# Side-chain substitutions in an antibody Fv directed at TIC 32

The target is the chloroplastic short-chain dehydrogenase TIC 32 from Phaseoleae.

Target sequence: MWVWPFSRKGGSGFSSSSTAEEVTHGIDGTYLTAIVTGASSGIGAETARVLALRGVHVIMGVIDMIGANNVKEAILKQIPTAKVDIMELDLSSMESVRNFAAKFNSSGLPLNILM

Starting Fv, with heavy and light chains each numbered sequentially: VH: EVQLVQSGAEVKKPGASVKVSCKASGYTFTSHAMHWVRQAPGQGLEWIGYIYPGNGDTTYRRKFQGRVTMTADTSTSTVYMELSSLRSEDTAVYYCARLGGGNRYFAYWGQGTLVTVSS VL: DVQVTQSPSSLSASVGDRVTITCRSSQSLPDFITYKDVSWYLHKPGKAPQLLIYEASNRASGVPDRFSGSGSGTDFTLTISSLQPEDFATYYCQQFLYKTHTFGQGTKVEIK

Structure prediction before any mutation:
């Protein structure tokens, strides 16, 4: 079970000193797939970055597609081999959740981590 | 420096089993999967599967399911691949290989082990 | 299972020629996935395969600039812009799809 430890206050999505980075050191996520909700800023963005650093395929489930793309580009600049993709997800809409789930399930990707 | 050193050539009869070893050095053995890939004479490369030495988890290509067993010995940093019920079609060079860190391409390869299956 | 087919199976070329090898997968990743788990290897008899290109277009460390990769969807290409004597070998593409690593059947590049 993956547990997200406390990170620094102050809303940095790309802190190299984050506790998650320390806790996940040496873990190989090469065959893992994660869905990270709220990944366009803050703790969600840092979660996506750290998982990608460990080789996890990250699907960013977000409302703010532009913000998520900016986070993805920043991750790829730092980690050129990162596997980060974006899917629209509005957690307040059951239709959006159903559509997201249907699209993800039809992809054949595993789901190992849900944040 | 990552190094993968394999056991020597083997000659086996049909129906027998073979166990090939791969000793790893230059990295944290329990943090990376070890893969096996083979090449039969006149054929291309064929992925067999992998073992994750940290927890013993294995994944085998469907074709080999039921005939292949992979194990790891963390005290010697050695992976073993055993292939049972051998046939002449199993004659091949067997490679152990490791992915690049966090990636899905084979960056490091052993020198290969020739297994010959003949009556 | 995913099938990967290379074209051509063999070719003859001279030093200095431009060579193009294609790799086609029987399946593609969903539209929302933007990464490309495609790699290319050079293989000579009696030696282990050598990585040339990873993630479709990135050269591995120490690989000369004459090697390049491209492609998307189900179709990927390795290009050697000017063949050298050491480039006569068999080339393999490899894809990772749906938990499976699949190699193409190989393309043998021979001296004309």
């Amino acid at each position: 079970m993956w547990v997200w430890p406390f990170s620094r206050k102050g809303g940095s999505g790309f802190s190299s000193s984050s506790t998650a980075e320390e806790v996940t050191h040496g873990i190989d996520g090469t065959y893992l797939t994660a869905i990270v909700t709220g990944a366009s800023s803050g703790i969600g963005a840092e979660t996506a970055r750290v998982l990608a650093l460990r080789g996890v395929h990250v699907i960013m489930g977000v409302i703010d597609m532009i913000g998520a793309n900016n986070v993805k580009e920043a991750i790829l600049k730092q980690i050129p081999t990162a596997k980060v993709d974006i899917m629209e997800l509005d957690l307040s809409s059951m239709e959006s959740v159903r559509n997201f789930a249907a699209k993800f399930n039809s992809s054949g990707l595993p789901l190992n981590i849900l944040m | 420096e990552v190094q993968l050193v394999q056991s020597g050539a083997e000659v086996k009869k049909p129906g027998a089993s073979v166990k090939v070893s791969c000793k790893a050095s230059g990295y944290t053995f329990t943090s990376h999967a070890m893969h096996w890939v083979r090449q039969a004479p006149g054929q291309g490369l064929e992925w067999i599967g992998y073992i994750y030495p940290g927890n013993g988890d294995t994944t085998y290509r469907r074709k080999f399911q039921g005939r292949v067993t992979m194990t790891a010995d963390t005290s010697t940093s050695t992976v073993y691949m055993e292939l049972s019920s051998l046939r002449s079609e199993d004659t091949a060079v067997y490679y152990c290989a490791r992915l690049g860190g966090g990636n899905r391409y084979f960056a490091y390869w052993g020198q290969g082990t020739l297994v010959t299956v003949s009556s | 299972d995913v099938q990967v087919t290379q074209s051509p199976s063999s070719l003859s070329a001279s030093v200095g020629d431009r060579v193009t090898i294609t790799c086609r997968s029987s399946q593609s990743l969903p539209d929302f996935i933007t990464y490309k788990d495609v790699s290319w290897y050079l293989h000579k008899p009696g030696k282990a395969p050598q990585l040339l290109i990873y993630e479709a277009s990135n050269r591995a460390s120490g690989v000369p600039d004459r090697f390049s990769g491209s492609g998307s969807g189900t179709d990927f290409t390795l290009t050697i812009s000017s063949l050298q004597p050491e480039d006569f070998a068999t080339y393999y593409c490899q894809q990772f799809l749906y938990k499976t690593h699949t190699f193409g059947q190989g393309t043998k590049v021979e001296i004309k």

Every structure and effect described here is predicted, and none rests on a measurement.

## The surface around target K83, D28 and R54

The first mutant carries light D37->I, replacing a CDR-L1 aspartate that forms a salt bridge with target K83. It shows poorer predicted binding, and the starting design remains the incumbent, the best design so far. The isoleucine cannot be placed reliably, but losing the charge that complements the lysine is a plausible cause.

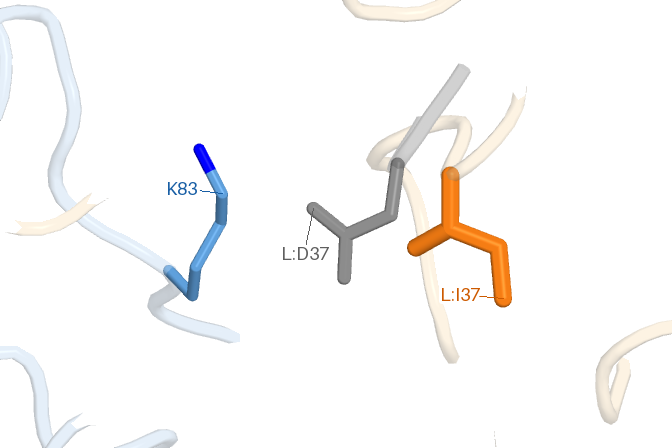
Light D37->I beside target K83, with the old side chain in gray, the new in orange and the target in blue. Here and below, any dashes link polar atoms that lie close in one sampled model; only those that persist from model to model count as bonds in the text.

Heavy G102->Y adds a large ring in CDR-H3, where glycine only grazes target T30 and G55. Computed affinity turns out higher, and this mutant becomes the incumbent. The tyrosine lies against target D28 and R54, and this added surface appears to outweigh a lost hydrogen bond between heavy S31 and the backbone of target G26.

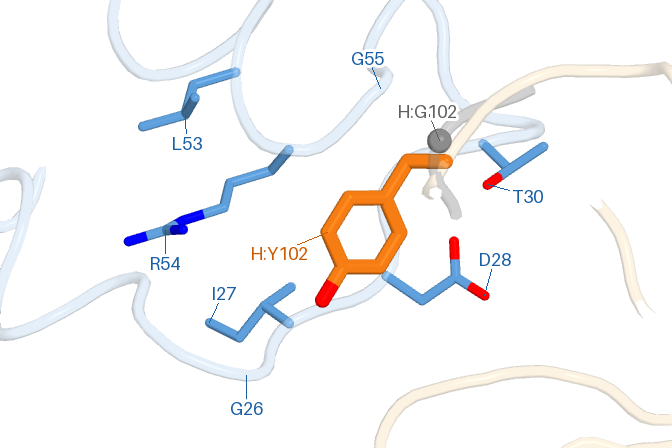
Heavy G102->Y among target D28, T30, R54 and G55.

Heavy Y102->A trades that ring, resting on target D28 and R54, for a methyl group. The substitution is expected to weaken binding, so tyrosine stays. Alanine merely brushes target T30, L53, R54 and G55. Heavy S31 regains its hydrogen bond, which apparently cannot make up for the missing ring.

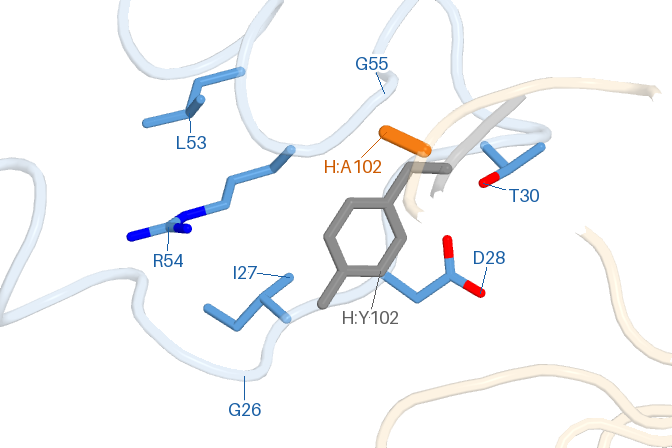
Heavy Y102->A with target D28, T30, L53, R54 and G55.

## The target strands and neighbouring loops

Light T34->V alters a threonine that hydrogen-bonds to target K72 and D85 through its side chain, and to D85 through its backbone. The mutant shows poorer modelled binding and is set aside. Valine keeps only the backbone bond, although light I33 now meets target D85 and heavy R104 bonds to the backbone of target G55. Because valine is nearly the size of threonine, the hydroxyl is probably what matters between these charged residues.

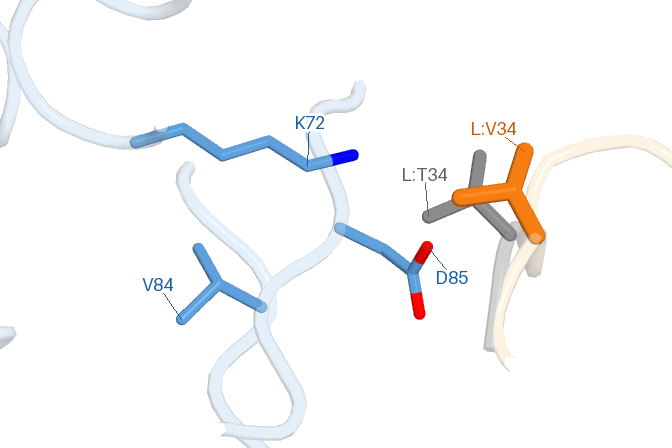
Light T34->V beside target K72, V84 and D85.

Light Y35->Q replaces a tyrosine that hydrogen-bonds to target H57 and leans on H57 and K83. Predicted affinity is essentially unchanged, and the incumbent stands. Glutamine finds no lasting partner, and the salt bridge from light E55 to target K83 disappears. Contacts elsewhere may compensate: heavy R104 and light K36 bond to the target backbone at G55 and A82 respectively, and light I33 reaches target L109.

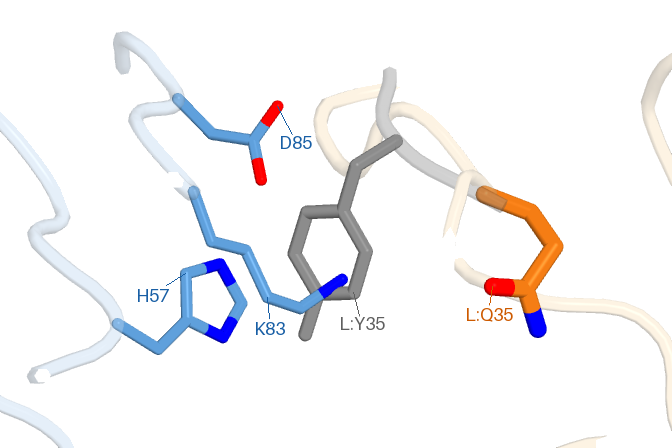
Light Y35->Q near target H57, K83 and D85.

Heavy Y102->S puts a small polar residue in place of the ring covering target D28 and R54. The expectation is weaker binding, and tyrosine is retained. Serine makes only glancing contact with target T30, R54 and G55. Taken with glycine and alanine, it suggests that this position needs bulk and reach, which a hydroxyl alone cannot supply.

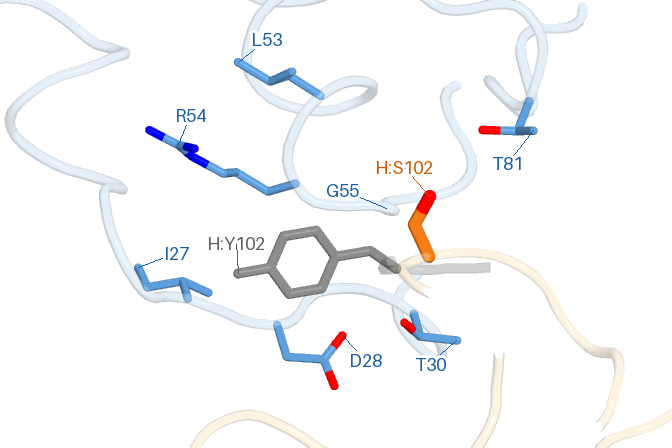
Heavy Y102->S among target D28, T30, R54 and G55.

Light Y35->T exchanges the tyrosine on target H57 and K83 for a short, branched residue. This mutant shows about the same predicted binding and is not adopted. Threonine touches and hydrogen-bonds to target K83, while light E55 loses its salt bridge. Heavy S31 and A33 gain hydrogen bonds to target G26 and D28 respectively. Both replacements of light Y35 suggest that its ring is dispensable when other contacts can adjust.

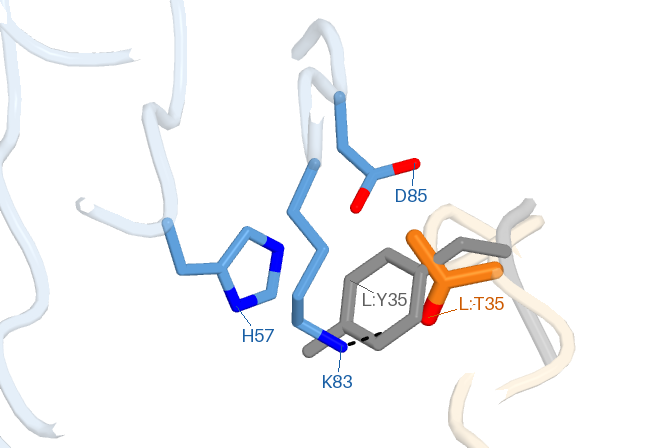
Light Y35->T near target H57, K83 and D85.

## CDR-L1 and the helix bearing target K103

Light F32->E introduces a charge where phenylalanine nestles among target M87, K103, S107 and L109. Modelled affinity turns out lower, and phenylalanine stays. Glutamate still touches target M87 and forms a salt bridge with K103, but gives up S107 and L109. Contacts also shift elsewhere, with losses at target H57 and K83. The new ion pair seems a poor exchange for covering a partly hydrophobic patch.

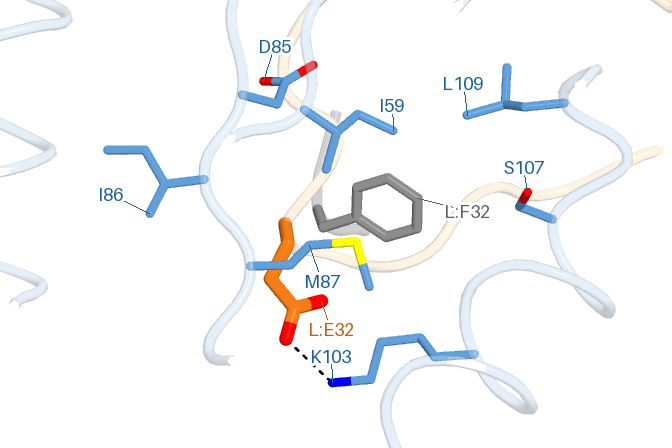
Light F32->E among target I59, M87, K103, S107 and L109.

Light D31->E lengthens an acidic side chain that scarcely reaches target K103. Binding is expected to remain about level, so the incumbent is kept. Glutamate engages the lysine no more than aspartate does, and although light I33 gains contact with target L109, the substituted position appears peripheral.

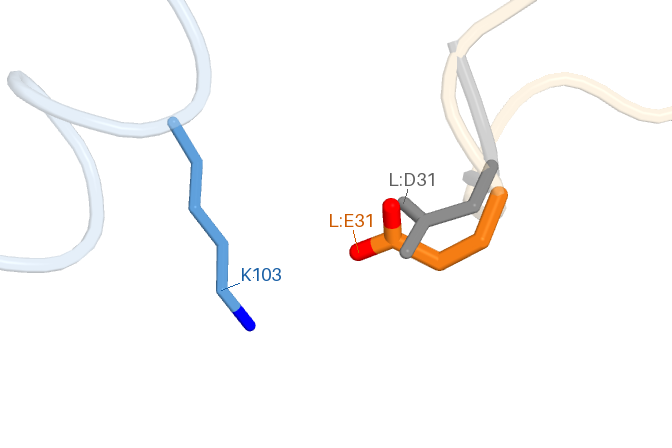
Light D31->E beside target K103.

Light F32->L sets a smaller hydrophobic residue where the ring contacts target M87, K103, S107 and L109. The mutant shows poorer computed binding and is dropped. Leucine retains only target S107 and L109, and gains at heavy S31, heavy R104 and light I33 do not offset the change. Hydrophobicity alone thus seems insufficient, and the side chain probably has to span the patch.

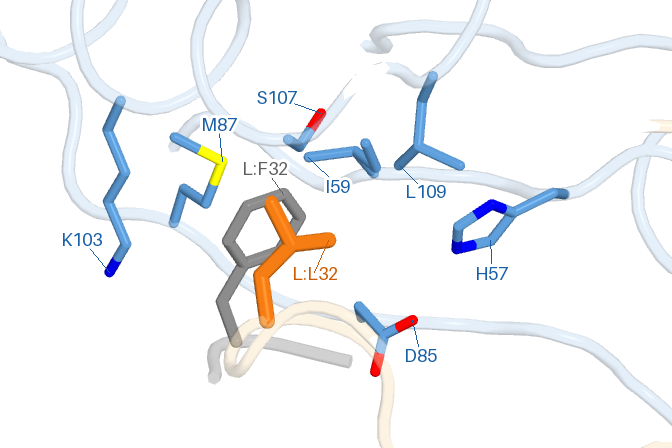
Light F32->L with target I59, M87, K103, S107 and L109.

## The loop bearing target Y31 and its flanking surfaces

Heavy R104->Y replaces an arginine that hydrogen-bonds to the backbone of target T30 and presses against the similarly charged target K83. Predicted affinity turns out higher, and the substitution joins heavy Y102 in the incumbent. The new tyrosine keeps the backbone bond, contacts target T30, Y31 and K83, and hydrogen-bonds to K83, as the backbone of heavy Y102 now does. Light D37 and E55 both lose their salt bridges to that lysine, a cost that relief of repulsion and broader packing probably outweigh.

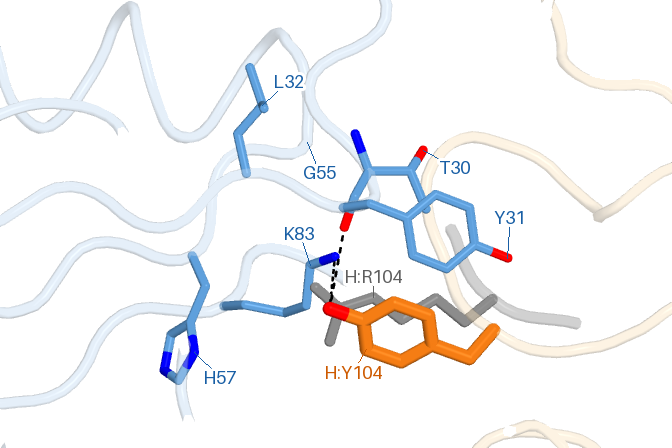
Heavy R104->Y among target T30, Y31 and K83.

Heavy A33->H enlarges a CDR-H1 residue that has only marginal contact with target D28. It is expected to strengthen binding and is carried forward. Histidine hydrogen-bonds to target D28 through both side chain and backbone, and fits against D28 and Y31. Heavy Y52 moves its hydrogen bond to the backbone of target D28 and loses contact with Y31. A polar ring plausibly suits a site bordered by a carboxylate and an aromatic group.

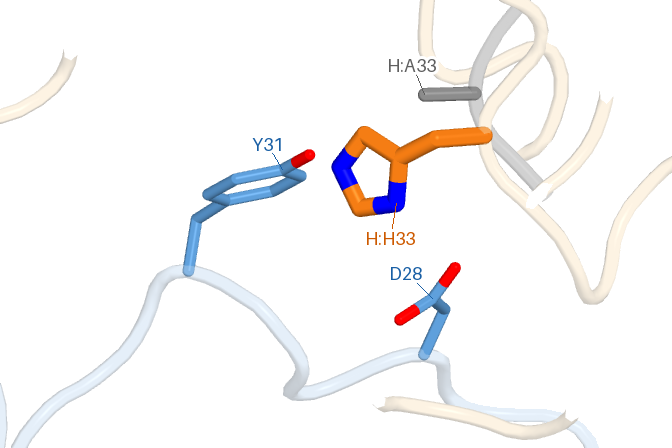
Heavy A33->H beside target D28 and Y31.

Light F32->W enlarges the ring that, in this incumbent, covers target I59, M87, K103, S107 and L109. The mutant shows much the same predicted binding, and phenylalanine remains. Tryptophan adds target D85 but relinquishes L109, suggesting that either aromatic residue spans the patch and that extra size brings little.

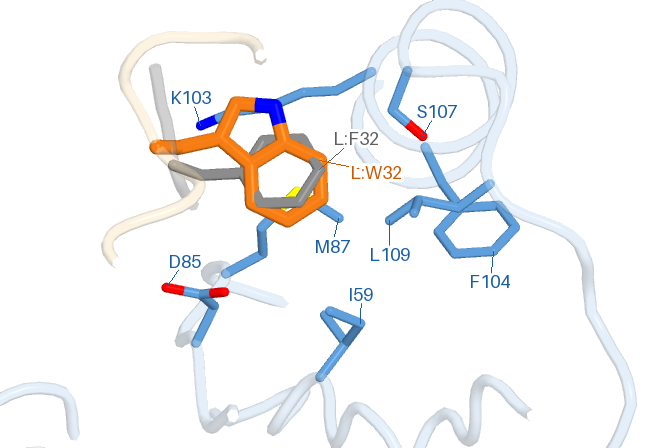
Light F32->W among target I59, D85, M87, K103, S107 and L109.

Heavy N103->G removes an asparagine that hydrogen-bonds to both the side chain and backbone of target T81. Computed affinity turns out lower, leaving the incumbent in place. Glycine only skims target T30, although heavy Y104 picks up a hydrogen bond to target K83. The lost bonds to target T81 are the likely cause, and greater loop flexibility may contribute.

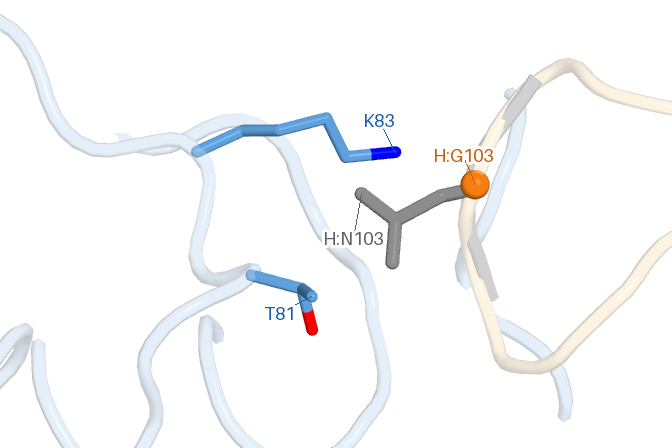
Heavy N103->G near target T81 and K83.

Heavy Y104->F removes the hydroxyl from a tyrosine that bonds to the backbone of target T30 and lies against T30, Y31 and K83. Binding is expected to be roughly unchanged, and tyrosine is kept. Phenylalanine loses the hydrogen bond but preserves the packing, which implies that the advantage over arginine comes mainly from an uncharged ring.

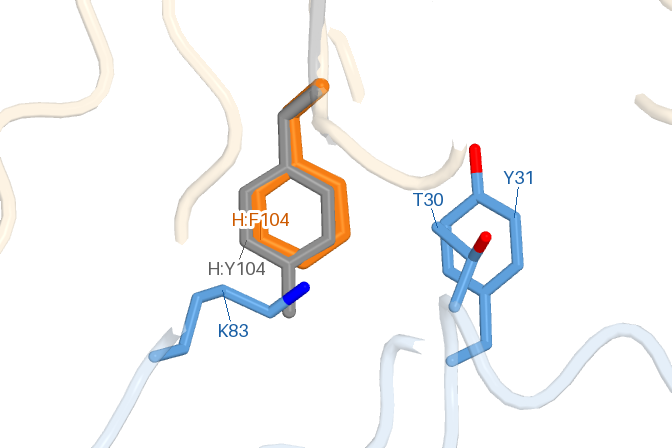
Heavy Y104->F among target T30, Y31 and K83.

## The interface as a whole

The best design combines heavy A33->H + G102->Y + R104->Y with the starting light chain. It is predicted to bind far better than the starting Fv, and its interface is modelled with confidence.

Final sequence: VH: EVQLVQSGAEVKKPGASVKVSCKASGYTFTSHHMHWVRQAPGQGLEWIGYIYPGNGDTTYRRKFQGRVTMTADTSTSTVYMELSSLRSEDTAVYYCARLGGYNYYFAYWGQGTLVTVSS VL: DVQVTQSPSSLSASVGDRVTITCRSSQSLPDFITYKDVSWYLHKPGKAPQLLIYEASNRASGVPDRFSGSGSGTDFTLTISSLQPEDFATYYCQQFLYKTHTFGQGTKVEIK

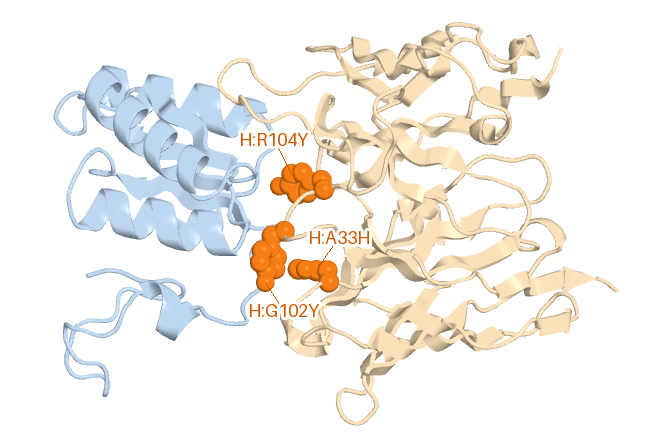
The whole final complex, with the target in pale blue, the binder in pale orange and the side chains that differ from the start as orange spheres.

The predictions favor a heavy chain that surrounds the target loop from D28 to Y31 with rings. These are histidine at heavy 33 for target D28, tyrosine at heavy 102 across target D28 and R54, and tyrosine or phenylalanine at heavy 104 against target Y31 and K83. Heavy N103 adds polar bonds to target T81. Heavy H35, Y50 and L99 and light F96 and H101 also contact target Y31, though no mutant tests them.

In the light chain, the predictions favor an aromatic residue at position 32 over target M87 and its neighbours, and a threonine hydroxyl at position 34 for target K72 and D85. Light 31 and 35 tolerate the substitutions tried. The predictions disfavor small residues at heavy 102, glycine at heavy 103, and arginine at heavy 104 beside target K83. They likewise disfavor glutamate or leucine at light 32, valine at light 34, and isoleucine at light 37, at least while the aspartate there pairs with target K83.